A tyrosine on one of the target's helices lies amid the surface that the starting nanobody covers, with charged side chains on either side. The target is an HTH arsR-type domain-containing protein from Methanobacterium, possibly just one domain of it. The structures and binding outcomes here are all computational predictions, and none has been measured.

Target: MLTEFFRNYPRIRVIDLLLSHPYTEYSKKDIAECADIARGTLYEFFDELNKYKLIKPTRKIGNTQLYSIDMDSLAVKALNAFQNILAATGIGEEVEVHGEVEDIDGLFNDIDKIFEDEMGSR

Starting nanobody: QVQLQESGGGLVQAGGSLRLSCVASGRIDDSHDMVWFRQAPGKERKFVAAIDGDDTVYAESVKGRFTISRDNAKNTVHLQMNSLKPEDTAVYYCHSGDGYLNRHYWGKGTQVTVSS

Structure prediction before any mutation:
Amino acid sequence: MLTEFFRNYPRIRVIDLLLSHPYTEYSKKDIAECADIARGTLYEFFDELNKYKLIKPTRKIGNTQLYSIDMDSLAVKALNAFQNILAATGIGEEVEVHGEVEDIDGLFNDIDKIFEDEMGSR
Amino acid sequence: QVQLQESGGGLVQAGGSLRLSCVASGRIDDSHDMVWFRQAPGKERKFVAAIDGDDTVYAESVKGRFTISRDNAKNTVHLQMNSLKPEDTAVYYCHSGDGYLNRHYWGKGTQVTVSS
């Protein structure tokens, strides 16, 4: 979904992968393979994923560090809500409010809850 | 705190070789990634090679010509560059990232110039 809106850039492919599989742990090798990008390309932006708290380290197997999406970060919560809004409204078609009103309200409630949780948990 | 210092750059003829070194100071373990990047004038920084745990990764443009290695006893990473081409001309940077601490360290860079 994000790649349809933001184009098929490597960093968007990785973010889309991670959002779609919130409980999966990946090595950097796994991320590159599953997102279908070159390993070297991943290294060019991987540190930004950490910087913006999109991913977190989870555990180590041997010398390999694993990572998952950081579902507790505000950035991830906002991205997930945005992706849900895009899915509800449909890209490339006129939006029919009637057929999706309940879903749209649910998405806005999720967004409001995200901001309340982040502001309250500080 | 980690400080990185690159060395071994210089002017070399096409087809020649150079060996770059990156010495880390401060507290660094045998952790996850030591990376070489390069940046030609007016261009974006590009990945060259990495050691990540026991795994080595190379940009397609340098496979078979460059070899990355680590000497943990000396806190040093090397980049052996063979069969150099004018296209390899760039400032080469050493980088270390620690995912747990979200800390990123860059060296000052070392110039590699390959003349035709």

Numbering runs sequentially along each chain, not by an antibody scheme. Substitutions are always in the nanobody, and the residues they contact are the target's. Each mutant is compared with its parent, the best design so far.

Problem. In CDR2, Val57 rests against target Arg39 and Tyr43. What does V57W do?

Solution. The calculation strongly disfavors it, and the parent stays. The mutant cannot be placed reliably on the target, probably because tryptophan is too bulky for the space valine fills.

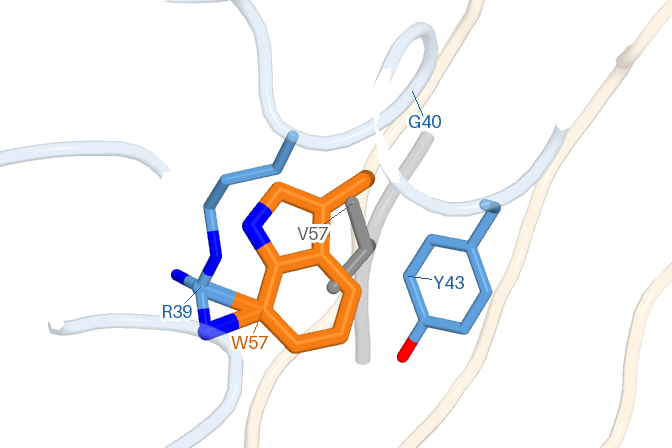
V57W beside target Arg39, Gly40 and Tyr43, with the old side chain gray, the new one orange and target residues blue. The close-ups each come from a single predicted structure, whose polar contacts are dashed; the text goes by what most predictions agree on, which may be fewer bonds.

Problem. In CDR3, Tyr100 lies against target Pro57, while Asn102 grazes Asn50 and Lys51. How do Y100Q and N102R fare together?

Solution. The pair is predicted to improve binding and is carried forward. Gln100 keeps the Pro57 contact and hydrogen-bonds to Gln65, while Arg102 finds no lasting partner. The nanobody's Leu101 gains contacts as its His104 loses some, so the loop may have resettled. Neither substitution can be credited alone.

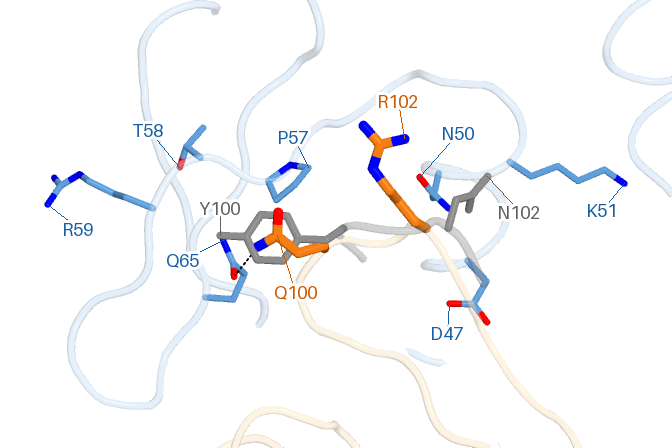
Y100Q and N102R near target Asn50, Lys51, Pro57 and Gln65.

Problem. Asp30, in CDR1, only brushes target Asn63. What follows from D30S?

Solution. Predicted binding is essentially unchanged, so the parent remains. Ser30 hydrogen-bonds to Asn63, but CDR3 contacts are both gained and lost, with no evident net benefit.

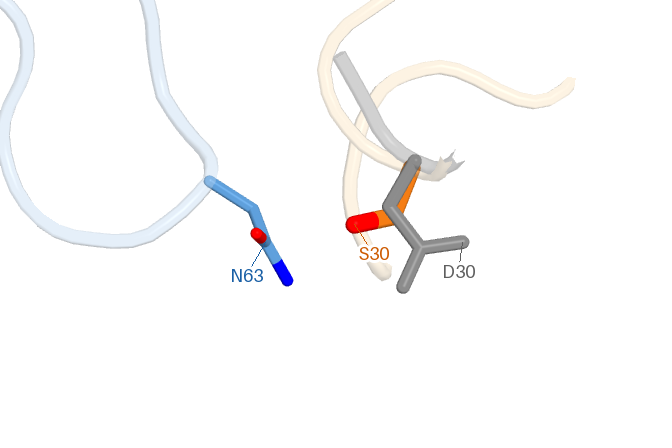
D30S beside target Asn63.

Problem. Asp52, in CDR2, forms a salt bridge with target Lys28 and a hydrogen bond with Tyr43. How does D52T compare?

Solution. It is disfavored by the calculation and dropped. Threonine keeps the Tyr43 bond but loses the salt bridge, which suggests that the negative charge matters.

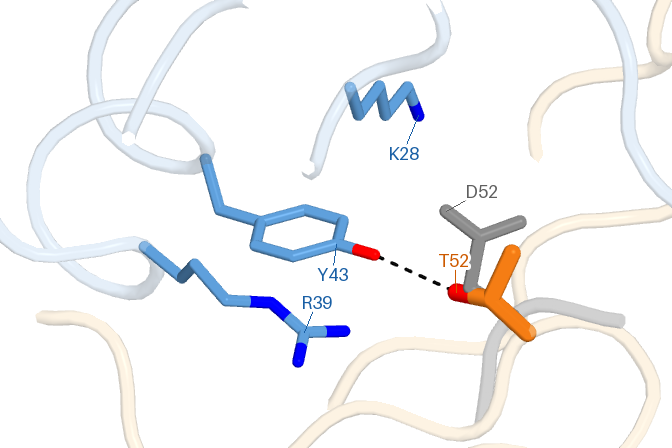
D52T among target Lys28, Arg39 and Tyr43.

Problem. His104, in CDR3, now makes only glancing contact with target Asp47. What is the effect of H104Y?

Solution. The calculation favors this mutant, which becomes the parent. Tyr104 lies against Asp47 and hydrogen-bonds to Asn50, while neighboring CDR3 contacts shift. The larger ring probably covers this helix better.

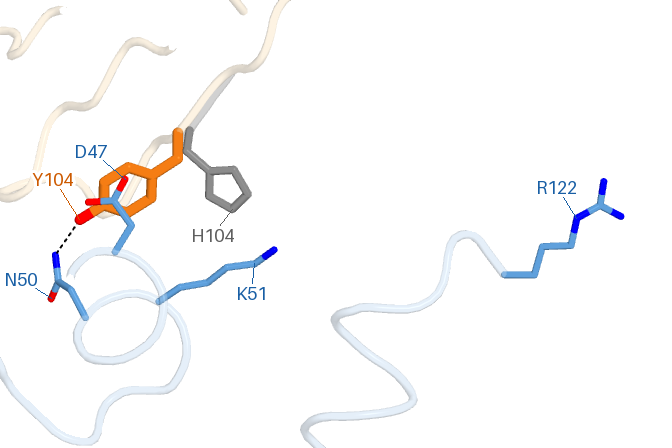
H104Y near target Asp47, Asn50 and Lys51.

Problem. Gly99, in CDR3, hydrogen-bonds to target Asn50 through its backbone. What happens with G99H?

Solution. Binding is predicted to improve, and His99 is kept. The backbone bond survives, and the ring meets Phe46 and Tyr67 and hydrogen-bonds to Lys28. Having a side chain here may fill empty space or steady the loop, outweighing some contacts lost at Tyr43 and Arg39.

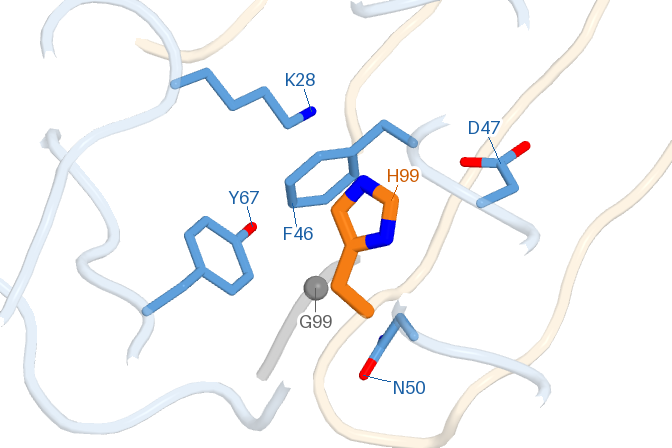
G99H among target Lys28, Phe46, Asn50 and Tyr67.

Problem. Asp52 pairs with target Lys28 and Tyr43, and its CDR2 neighbor Asp54 hydrogen-bonds to Asn63. What comes of D52F with D54T?

Solution. Together they are predicted to impair binding severely, and the parent stands. Phe52 merely skims Asn63, Thr64 and Gln65, and Thr54 holds no consistent contact. Losing both aspartates' polar bonds is the likely cause, though the cost cannot be divided between them.

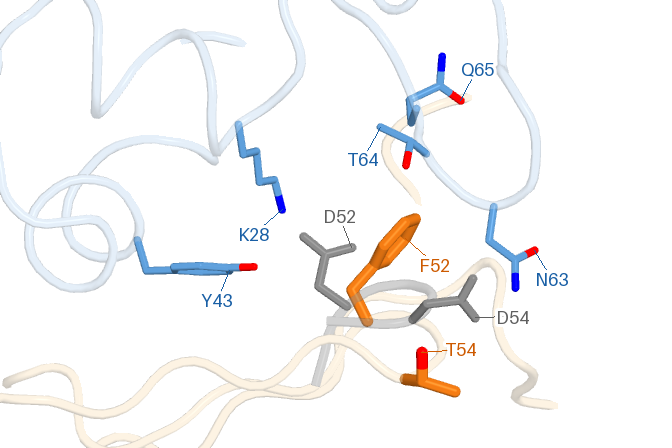
D52F and D54T with target Lys28, Tyr43 and Asn63.

Problem. Asp30 has no stable partner in this parent. What does D30N change?

Solution. The calculation is indifferent, and Asp30 stays. Asparagine just reaches target Lys60 and Asn63, apparently too lightly to matter.

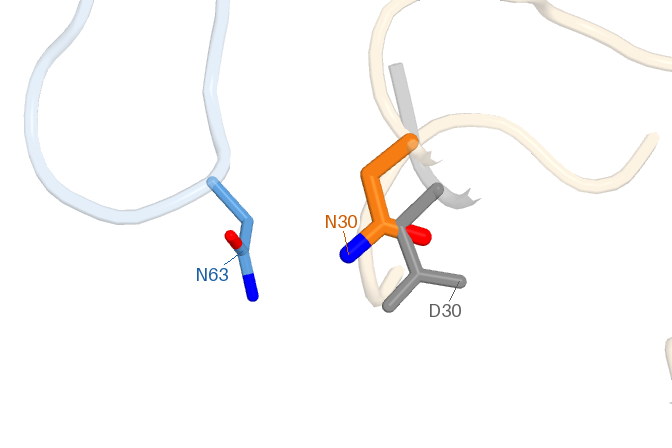
D30N near target Asn63.

Problem. Asp33, in CDR1, forms a salt bridge with target Lys28 and sits close to the like-charged Asp47. How does D33P fare?

Solution. It is favored by the calculation and joins the parent. Pro33 hardly contacts Lys28, while the nanobody's His99 trades its Lys28 bond for hydrogen bonds to Asp47 and Tyr67. Relief of repulsion from Asp47 may outweigh the lost salt bridge, and proline may also stiffen the loop.

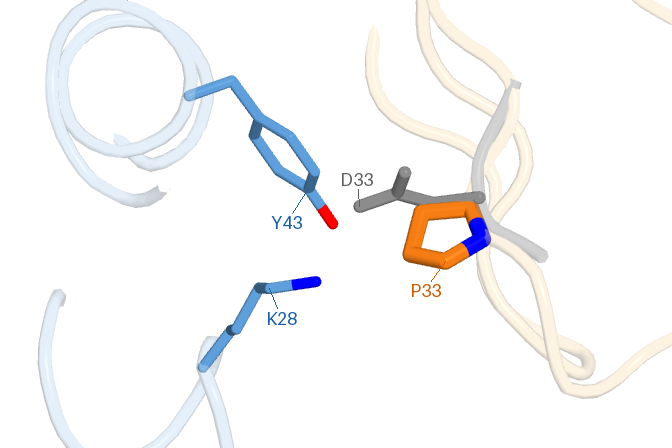
D33P with target Lys28 and Tyr43.

Problem. Ser31, in CDR1, brushes target Lys60, while His99 contacts Phe46, Asp47, Asn50, Pro57 and Tyr67. What do S31D and H99A do together?

Solution. Predicted binding stays about level, and neither is retained. Asp31 forms a salt bridge with Lys60, and Ala99 keeps only the backbone bond to Asn50 and the Pro57 contact. The new bridge may offset the lost ring, or alanine may simply suffice.

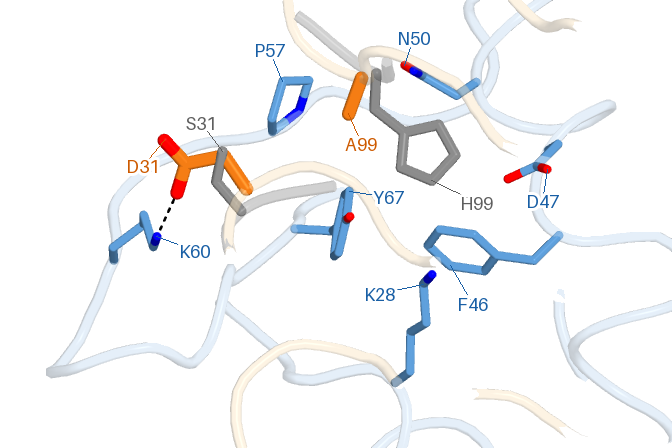
S31D and H99A with target Phe46, Asn50, Pro57, Lys60 and Tyr67.

Problem. Asp52 engages target Lys28 and Tyr43, while Tyr104 lies along Asp47 and Lys51 and hydrogen-bonds to Asn50 and the Lys51 backbone. What results from D52T with Y104L?

Solution. This mutant is heavily disfavored by the calculation and discarded. No dependable binding arrangement emerges. D52T was unfavorable alone in an earlier parent, and removing the ring at 104 may compound that loss.

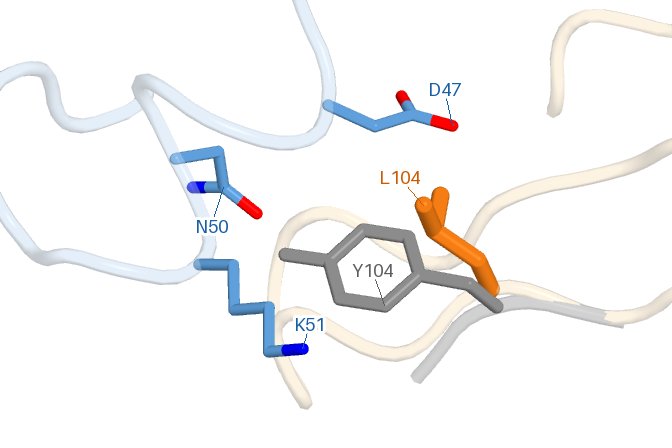
Y104L near target Asp47, Asn50 and Lys51, with the mutant laid onto the parent's pose.

Problem. With Pro33 in place, Asp30 still lacks a regular partner. How does D30N fare in this setting?

Solution. Again the prediction hardly moves, and the parent is kept. Asn30 only grazes target Asn63, consistent with a position at the fringe of the interface.

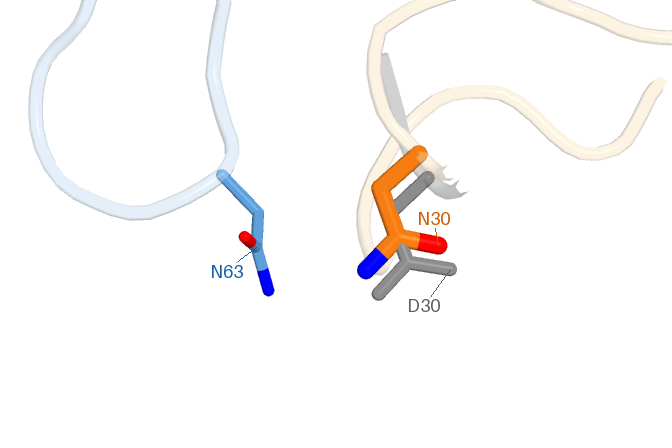
D30N beside target Asn63.

Problem. Ala50, in CDR2, sits against target Tyr43, and His99 hydrogen-bonds to Asp47 and Tyr67 beside Phe46. What about A50S with H99Y?

Solution. The pair is neutral in the calculation and is not adopted. Ser50 still meets Tyr43, although the nanobody's Val57 no longer does. Tyr99 covers much the same patch as histidine and keeps the Asp47 bond, so both replacements seem to do their predecessors' jobs.

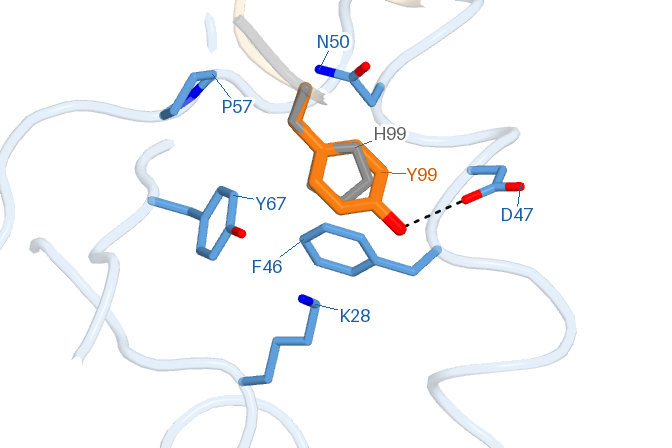
H99Y among target Phe46, Asp47, Asn50, Pro57 and Tyr67.

Problem. Asp98, in CDR3, makes slight contact with target Asn50. What does D98N bring?

Solution. No appreciable change in binding is predicted, so Asp98 remains. Asparagine touches Asn50 just as lightly, suggesting that this charge contributes little.

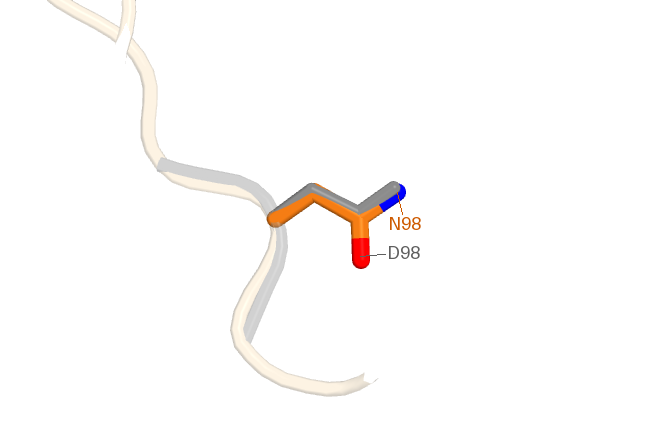
D98N, with no target residue close enough to be drawn.

Problem. Tyr104 rests on target Asp47 and Lys51, with hydrogen bonds to Asn50 and the Lys51 backbone. How does Y104F compare?

Solution. The calculation rates it about equal to the parent, which stays. Phe104 lies against all these residues without the hydrogen bonds, so the hydroxyl appears dispensable.

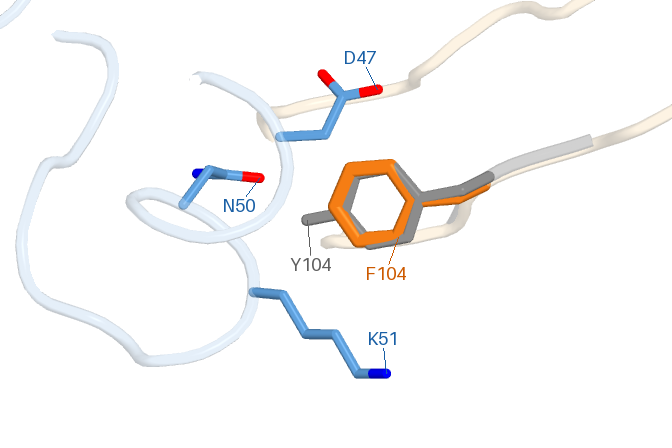
Y104F with target Asp47, Asn50 and Lys51.

Problem. Tyr104 has those same contacts along the target's helix. What does Y104L do by itself?

Solution. It is predicted to impair binding and is set aside. Leucine still touches Asp47 and Lys51 but no longer engages Asn50. Since phenylalanine manages without hydrogen bonds, the likelier loss is the broad, flat ring.

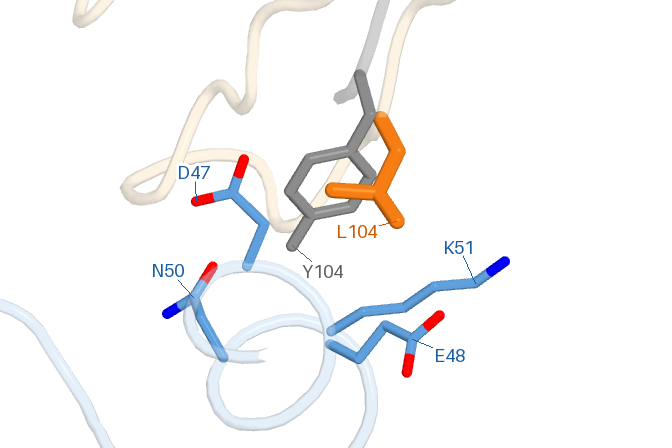
Y104L with target Asp47, Asn50 and Lys51.

The best design carries D33P, G99H, Y100Q, N102R and H104Y. It is strongly favored over the start by the calculation, and its interface is predicted with confidence.

Final nanobody: QVQLQESGGGLVQAGGSLRLSCVASGRIDDSHPMVWFRQAPGKERKFVAAIDGDDTVYAESVKGRFTISRDNAKNTVHLQMNSLKPEDTAVYYCHSGDHQLRRYYWGKGTQVTVSS

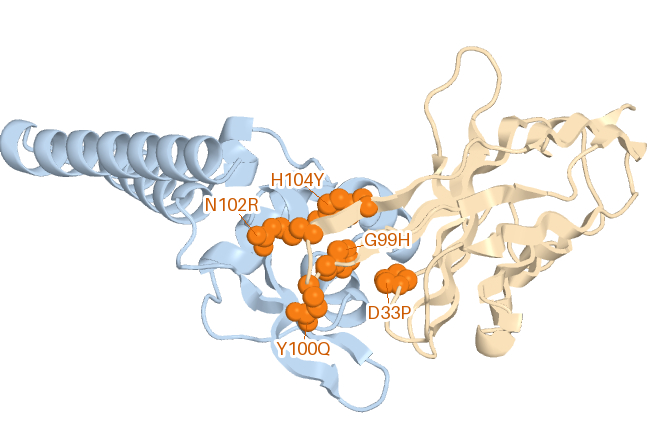
The final complex, with the target pale blue, the nanobody pale orange and side chains that differ from the start as orange spheres.

The predictions favor a binder that surrounds target Tyr43 with compact side chains, here Val35, Ala50 and Val57, while framework Phe37 and Phe47 cover Glu44. Those phenylalanines were never varied, nor were Asp55, which pairs with target Arg39, and His95, which bonds to target Asp47. An aspartate at nanobody position 52 is preferred for target Lys28 and Tyr43, with Asp54 reaching Asn63.

In CDR3, the predictions favor tyrosine or phenylalanine at 104, against target Asp47, Asn50 and Lys51. Histidine beats glycine at 99, near target Phe46 and Tyr67, although tyrosine and alanine are tolerated in double mutants. Gln100 and Arg102 are supported only as a pair, and the substitutions tried at 30 and 98 make little difference.

The calculations argue against tryptophan at 57, leucine at 104 and loss of the charge at 52. At 33, close to target Asp47, they prefer proline to aspartate, even at the cost of a salt bridge.